# Shaping a minibinder against an Ecp2 domain protein

Our target was an Ecp2 effector protein domain-containing protein from Sordariaceae.

Target sequence: MITYRFLTLASLALALPLAAAAPTVSEALEIREVFSFEKWVDSIIANPDTALSPEQAIEAWTASTNGTSSEALSKRAASCVGMADQAYVPDAIICINTLASLGSQACVANAVAVFWTHGRAQVVGVAGPVAYVSTTCQKVAETAGKIMDQCTSGQFTGGQLSNVADNRMAVHLRLPS

Starting binder: ERRELRREFKEELREFGELLEEAGGSKSPELMFLLTQYYRFTSEYMDNVDDEDLPDEETFDEIFEILRKFMEELRQ

Structure prediction before any mutation:
């Protein structure tokens, strides 16, 4: 009980704010019913030190795929790619983690740009009807997360959304050419 | 007027689409994918935008210039 006596002395212990600020695993994780790629990206942006790593995101996604309802997709905004152009989900997870970690860094499409390629996944920006469009790489990552939430089947995913930068950029997630 | 600019731009877009089909496998797959997505996105926009939401003349000048550069690259 020697450690317990430390805790009584540490009633002023600054460690209490530290320990109390770190919720128990069960409390922090109680809320995870359905894995969302977009919410995971948001967590990287908001709290990079506590967000799931790519490996942990793969595990959480895998655990979540056991018959999750498509209820969150009452209206799809994304246009999904065909099978020949689909990206591999673990590689896409790496792409969006990388882009989210760039934060507010500019992701620029001068008509078109490849923002990131990893393995069997690529994230692309397309400008239109403008010559040049800029957004943040974290916004690109969030958009790719939305695509993955709407367009993932088995281990494959991919699609496009054109609601970025006031509808002046389309973000694509797909297999690299 | 901007409506006339849209009509002229759509004419060049049609020519661009033809060049994309003609280029086929003669260009890198990455280049063909990127230019095809630009064509599709820009064509869909110009087909659906209302007259009051058309880009201004300066924006049209910029996108004309880009489109012509892409067509030159396809012709090489």
């Amino acid at each position: 009980m020697i450690t317990y006596r430390f805790l009584t002395l540490a009633s002023l212990a600054l460690a209490l704010p530290l320990a109390a600020a770190a919720p128990t695993v069960s409390e922090a994780l109680e809320i995870r019913e359905v894995f969302s790629f977009e919410k995971w990206v948001d967590s990287i942006i908001a709290n990079p030190d506590t967000a799931l790593s790519p490996e942990q995101a793969i595990e959480a996604w895998t655990a979540s795929t056991n018959g999750t309802s498509s209820e969150a997709l009452s209206k799809r905004a994304a246009s999904c790619v065909g099978m020949a152009d689909q990206a591999y989900v673990p590689d896409a997870i790496i792409c969006i983690n990388t882009l989210a970690s760039l934060g507010s860094q500019a992701c620029v499409a001068n008509a078109v740009a490849v923002f990131w390629t990893h393995g069997r996944a690529q994230v692309v920006g397309v400008a239109g009807p403008v010559a040049y469009v800029s957004t943040t790489c974290q916004k690109v990552a969030e958009t790719a997360g939305k695509i993955m939430d709407q367009c993932t089947s088995g281990q494959f995913t991919g699609g496009q959304l054109s609601n970025v930068a006031d509808n002046r950029m389309a973000v694509h997630l797909r297999l690299p050419s | 007027e901007r409506r006339e600019l849209r009509r002229e731009f759509k004419e060049e877009l049609r020519e661009f689409g033809e060049l994309l089909e003609e280029a086929g496998g003669s260009k890198s797959p990455e280049l063909m994918f990127l230019l095809t997505q630009y064509y599709r996105f820009t064509s869909e926009y110009m087909d659906n935008v209302d007259d009051e939401d058309l880009p201004d003349e300066e924006t049209f000048d910029e996108i004309f210039e880009i489109l012509r550069k892409f067509m030159e690259e396809l012709r090489q």

Every structure here, and every gain or loss in affinity, was computed rather than measured.

## 1. Q37I, I63E and F70R

We began with Q37I, I63E and F70R, and predicted affinity decreased from the start. The binder's Q37, on helix 2, had rested against target H172, while on helix 3, I63 had met target P129 and V130, and F70 target A111. No reliable complex emerged, perhaps because charges now faced a nonpolar patch. The starting binder remained the current lead.

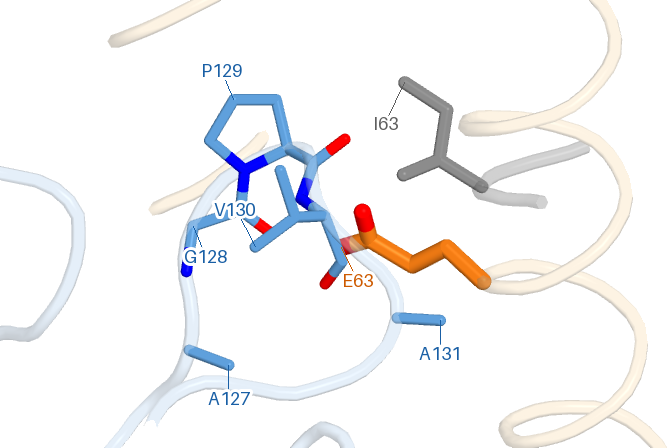
I63E near target A127 through A131, with the old side chain in gray, the new one in orange and target residues in blue. Throughout, dashed lines are the polar contacts of just the one model drawn; the text goes by what most predictions agree on, which may be fewer bonds.

## 2. P29T and I63E

Pairing P29T with I63E also ranked worse than the current lead. Binder P29 had leaned on target S177, and I63 on the target's P129 and V130. The new binding position was uncertain. Glutamate seemed a poor partner for that nonpolar loop, but it was never tried alone.

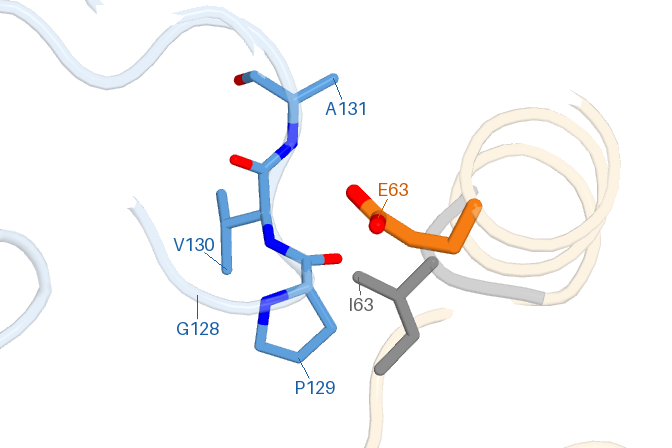
I63E beside target G128, P129, V130 and A131.

## 3. F41W and T59L

With F41W and T59L, the design was predicted to bind worse. Consider where binder F41 had sat: among target V126, A127, G128, S162, R168, M169 and A170. Binder T59 had met target V130. Tryptophan may have been too bulky for the phenylalanine's site, though there was no dependable structure to check.

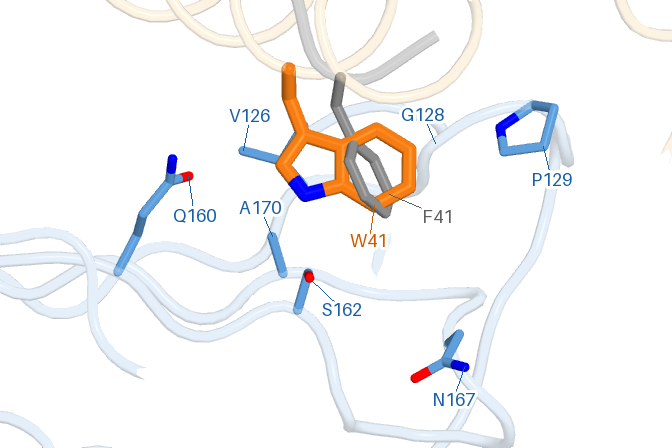
F41W among target V126, G128, S162 and A170.

## 4. F33Y and Y38F

Next came F33Y and Y38F, which scored below the current lead. Binder F33 had lain against target V124 and R174, and Y38 against target A111, V126 and A127. One ring gained a hydroxyl and the other lost one. The design could not be placed reliably, so contacts left the decrease unexplained.

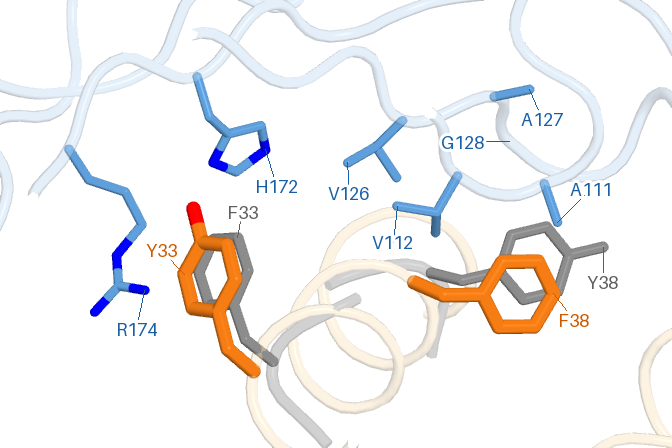
Y38F and F33Y with target A111, V126, A127, H172 and R174.

## 5. F41M and M46L

Predicted affinity decreased with F41M and M46L. Binder M46 had only grazed target P129, whereas F41 had been central to the interface. No convincing complex formed, possibly because flexible methionine could not supply the broad, flat surface of a ring.

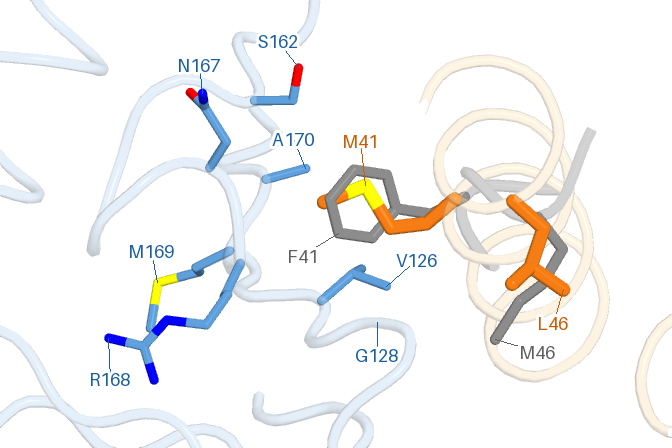
F41M and M46L with target V126, S162, M169 and A170.

## 6. F33Y and T42M

F33Y returned alongside T42M, and predicted affinity increased. Binder Y33 kept the contact with target R174, gave up target V124 and hydrogen-bonded to target H172. Where T42 had skimmed target A127 and G128, the longer, nonpolar M42 reached target P129.

Elsewhere, binder E30 gained a hydrogen bond to target Q122, while F41 lost target S162 and I63 lost target P129. Either replacement could have helped, although F33Y had not been enough beside Y38F. Both were carried forward in the current lead.

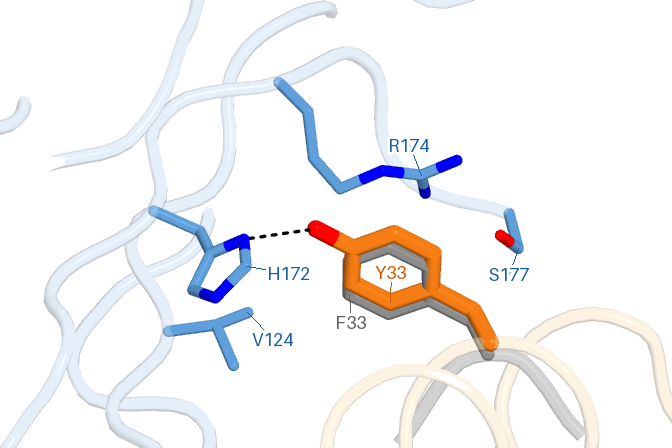
F33Y beside target V124, H172, R174 and S177.

## 7. E30N, Y33W and I63Y

The combination of E30N, Y33W and I63Y ranked far worse. Binder E30 and Y33 had supplied the hydrogen bonds to target Q122 and H172, and I63 had touched target A131. Asparagine's shorter reach, tryptophan's missing hydroxyl or tyrosine's bulk might have mattered, but the new contacts were unresolved.

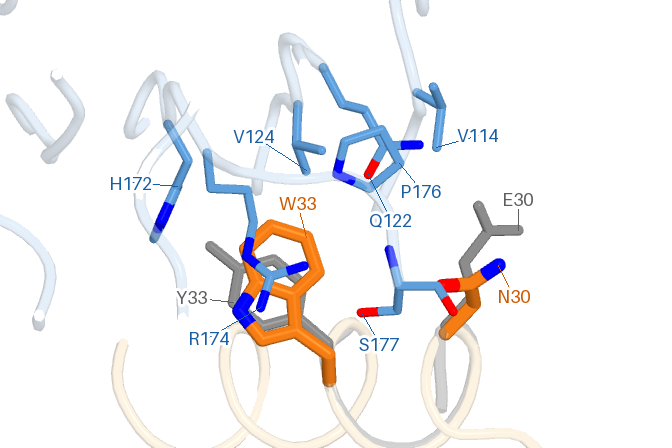
E30N and Y33W, overlaid on the earlier design's pose, near target Q122, H172 and R174.

## 8. E1M, Q37D and R40N

With E1M, Q37D and R40N, the design scored far above the current lead. Like the glutamine before it, binder D37 lay against target H172, but its negative charge added a salt bridge to target R174. Binder positions 1 and 40 had no lasting target contact before or after.

The neighbors rearranged, too. Binder Y33 switched its hydrogen bond from target H172 to D85 and settled against target S177. Binder E30 traded target Q122 for a backbone hydrogen bond with S177, from which binder P29 eased away. The salt bridge offered the likeliest explanation, though it was not isolated. All three replacements entered the current lead.

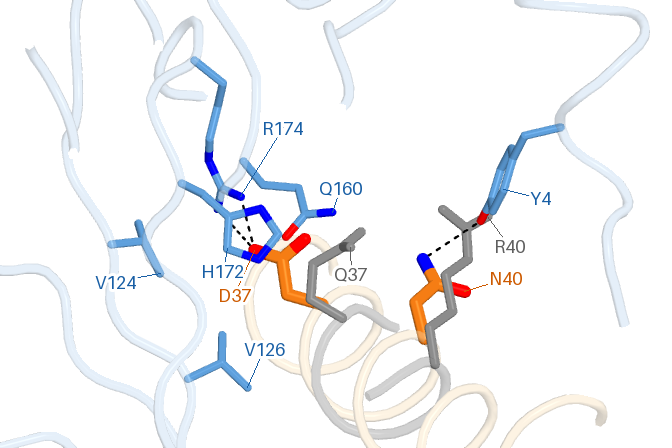
Q37D and R40N with target V124, V126, Q160, H172 and R174.

## 9. Y33L, F41W and D47P

Y33L, F41W and D47P brought a large decrease in predicted affinity. Here we could see what changed. Binder L33 touched target R174, P176 and S177, but had no hydroxyl to bond with target D85. Binder W41 retained target V126, S162 and A170 while losing A127, G128, R168 and M169, so the bigger ring engaged less of the site.

Binder Y38 also lost target V112, and M42 lost target P129. Position 47 made no sustained contact either way, though proline may have strained helix 2.

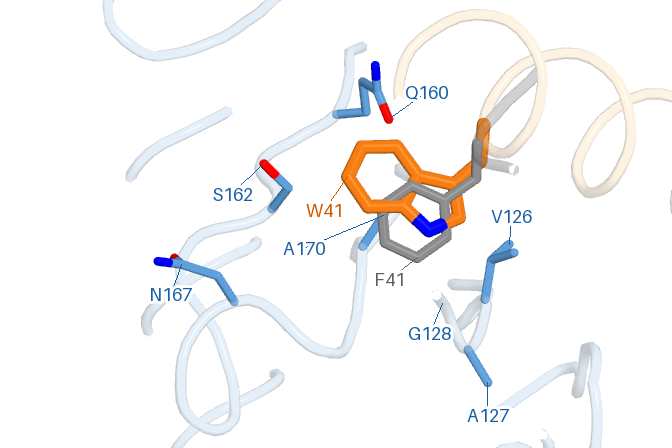
F41W with target V126, A127, G128, S162 and A170.

## 10. P29I and E62D

The design carrying P29I and E62D was predicted to bind far worse. Yet binder I29 sat against target S177, which proline had only brushed, and position 62 stayed at the fringe of target A131. These contacts did not explain the result; proline may have mattered for the shape of the backbone.

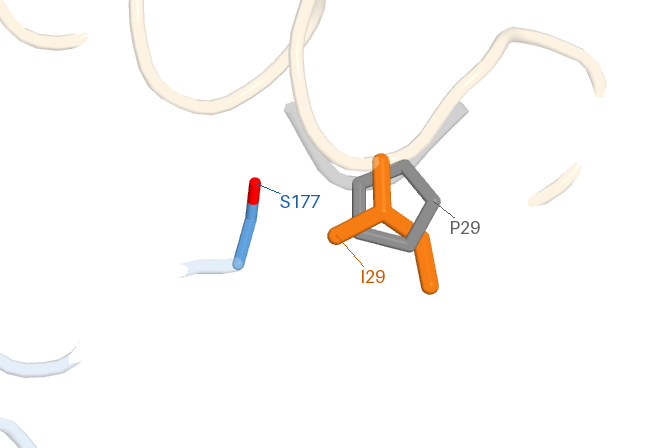
P29I next to target S177.

## 11. E30M, L34Y and M42A

After E30M, L34Y and M42A, predicted affinity decreased sharply. Binder E30 had made a backbone hydrogen bond with target S177, L34 had nestled among target V112, V114 and V124, and M42 had covered target P129. Without a trustworthy complex, we could only infer that tyrosine crowded the valines or that alanine fell short of the proline.

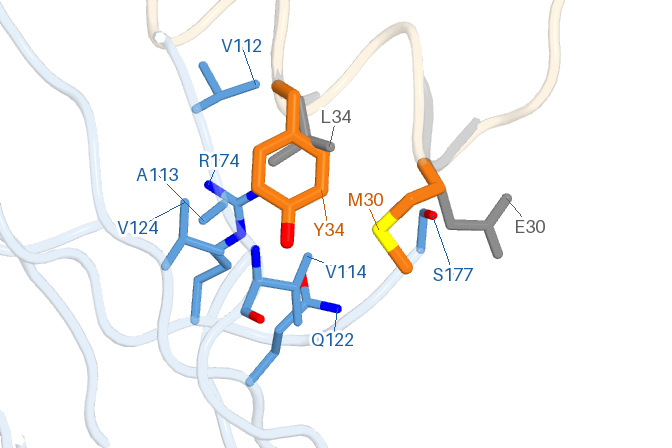
L34Y and E30M, superimposed on the earlier design's pose, near target V112, V114, V124 and S177.

## 12. Y33F, L34Y and F41Y

Together, Y33F, L34Y and F41Y scored far below the current lead. The binder lost the hydroxyl that had bonded to target D85, while gaining hydroxyls where L34 had met the target's valines and F41 its site around V126 and A170. The binding arrangement was uncertain, but polar groups may have landed where they lacked partners.

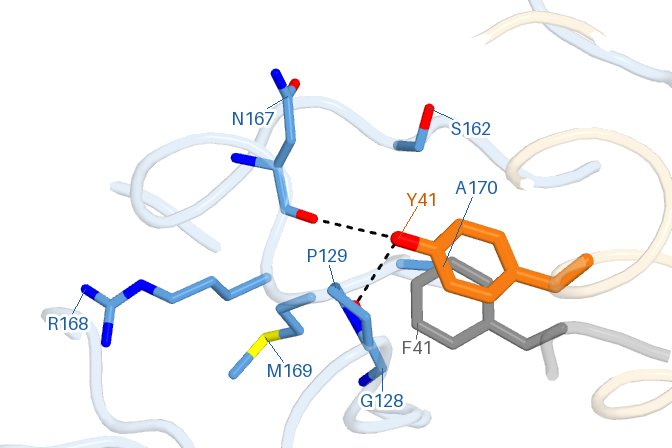
F41Y near target G128, S162, R168, M169 and A170.

## 13. Y45F and M71K

Then came Y45F and M71K, and the design ranked better. Binder F45 rested on target P129 just as tyrosine had, suggesting that this nonpolar contact needed no hydroxyl. Position 71, on helix 3, had no persistent target contact as methionine or lysine. The contacts gave no clear reason for the gain, and both replacements joined the current lead.

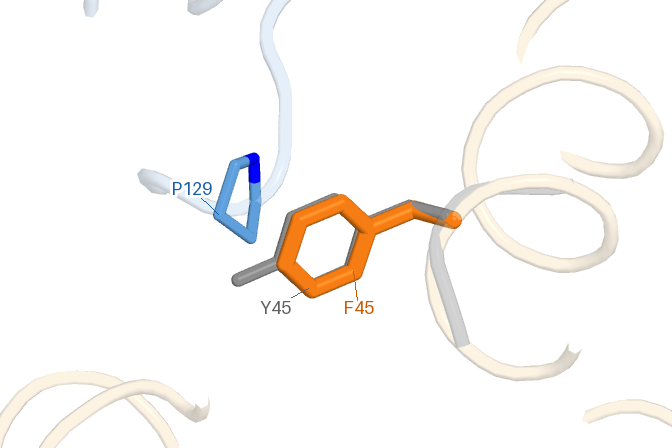
Y45F beside target P129.

## 14. Y33F and L34Y

Y33F and L34Y, this time with F41 intact, were predicted to bind far worse. So the pair did not need F41Y to produce a large drop. No reliable placement emerged, leaving us two suspects we could not separate: the lost hydrogen bond to target D85, and a bulky ring against target V112, V114 and V124.

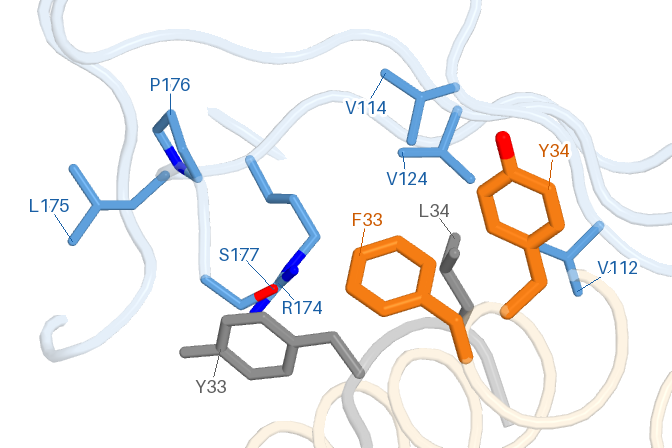
L34Y and Y33F with target V112, V114, V124, R174 and S177.

## 15. D37Q and T59Y

Predicted affinity decreased steeply with D37Q and T59Y. Restoring glutamine removed the binder charge that had paired with target R174, and tyrosine added bulk where T59 had lightly met target P129 and V130. This fitted a role for the salt bridge, though the complex was unresolved and T59Y could have contributed.

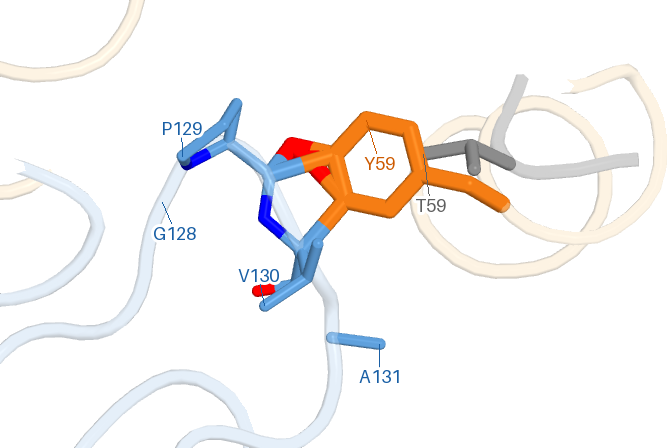
T59Y near target G128, P129, V130 and A131.

## 16. P29Y and T59F

The P29Y and T59F design ranked far worse than the current lead. Both binder positions had been marginal, P29 beside target S177 and T59 beside target P129 and V130. Large rings there gave no dependable complex. Every design that replaced either residue had lost ground, perhaps because these edges suited compact side chains.

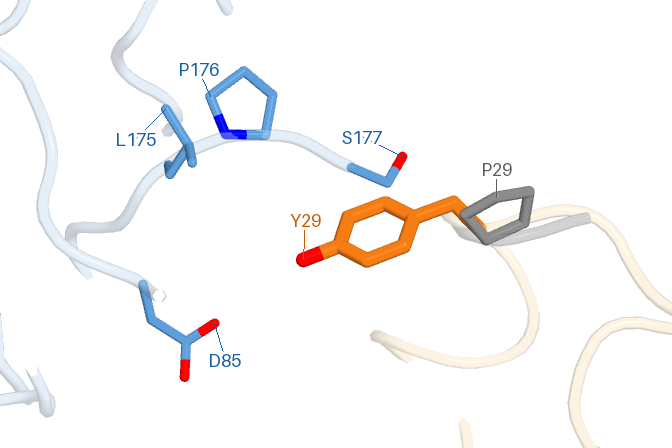
P29Y, placed on the earlier design's pose, near target D85, L175, P176 and S177.

## 17. E30L, L34I and F45R

With E30L, L34I and F45R, the design scored far below the current lead. Leucine could not reproduce binder E30's side-chain hydrogen bond to target Q122, which the current lead had regained. Isoleucine changed the shape facing the target's valines, and arginine put a charge where a ring had met target P129. Any of these might have hurt, and the new interface was too uncertain to tell us which.

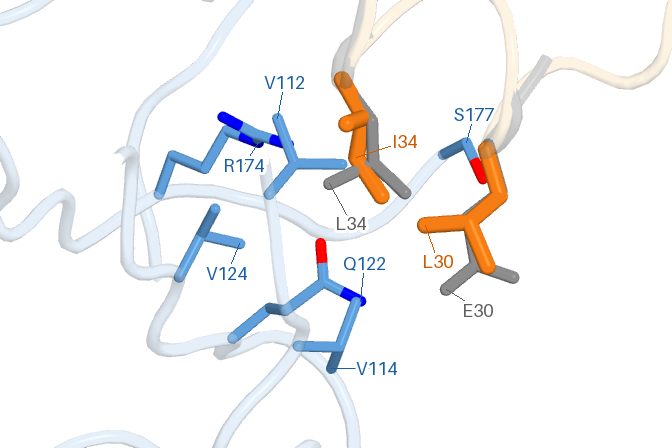
L34I and E30L, overlaid on the earlier design's pose, near target V112, V114, Q122 and V124.

## What this target wanted

Design 13 was the best overall, carrying E1M, F33Y, Q37D, R40N, T42M, Y45F and M71K. It was predicted to bind far better than the start, through a confidently modelled interface.

Final binder: MRRELRREFKEELREFGELLEEAGGSKSPELMYLLTDYYNFMSEFMDNVDDEDLPDEETFDEIFEILRKFKEELRQ

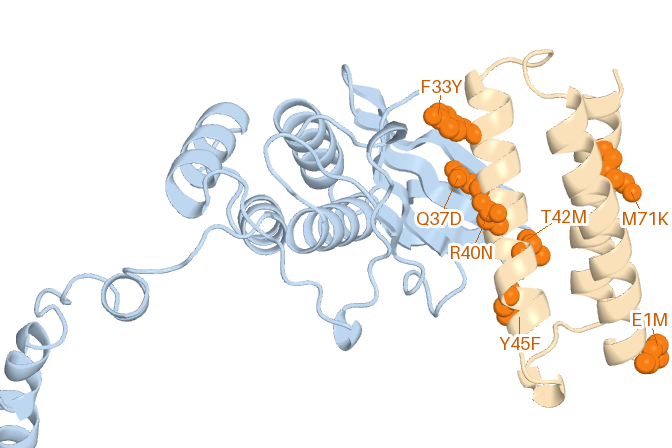
The whole final complex, with the target in pale blue, the binder in pale orange and side chains that differed from the start as orange spheres.

So what did the predictions favor? First, a largely nonpolar center on binder helix 2: leucine at 34 against target V112, V114 and V124, tyrosine at 38 against target A111, V112 and V126, and phenylalanine at 41 in the site around target V126 and A170. Binder M42, F45 and the loop residue P55 gathered around target P129. From helix 3, I66 and F70 met target A111, while E62 and I66 met target A131.

Second, they favored matched polar partners beside that center: glutamate at 30 for target Q122 and S177, tyrosine at 33 for target D85, and aspartate at 37 for target R174.

They disfavored designs that removed those polar groups, replaced binder P29, L34 or F41, enlarged T59, or put charges at 45, 63 or 70. Because every design changed several residues at once, these preferences remained inferences from combinations.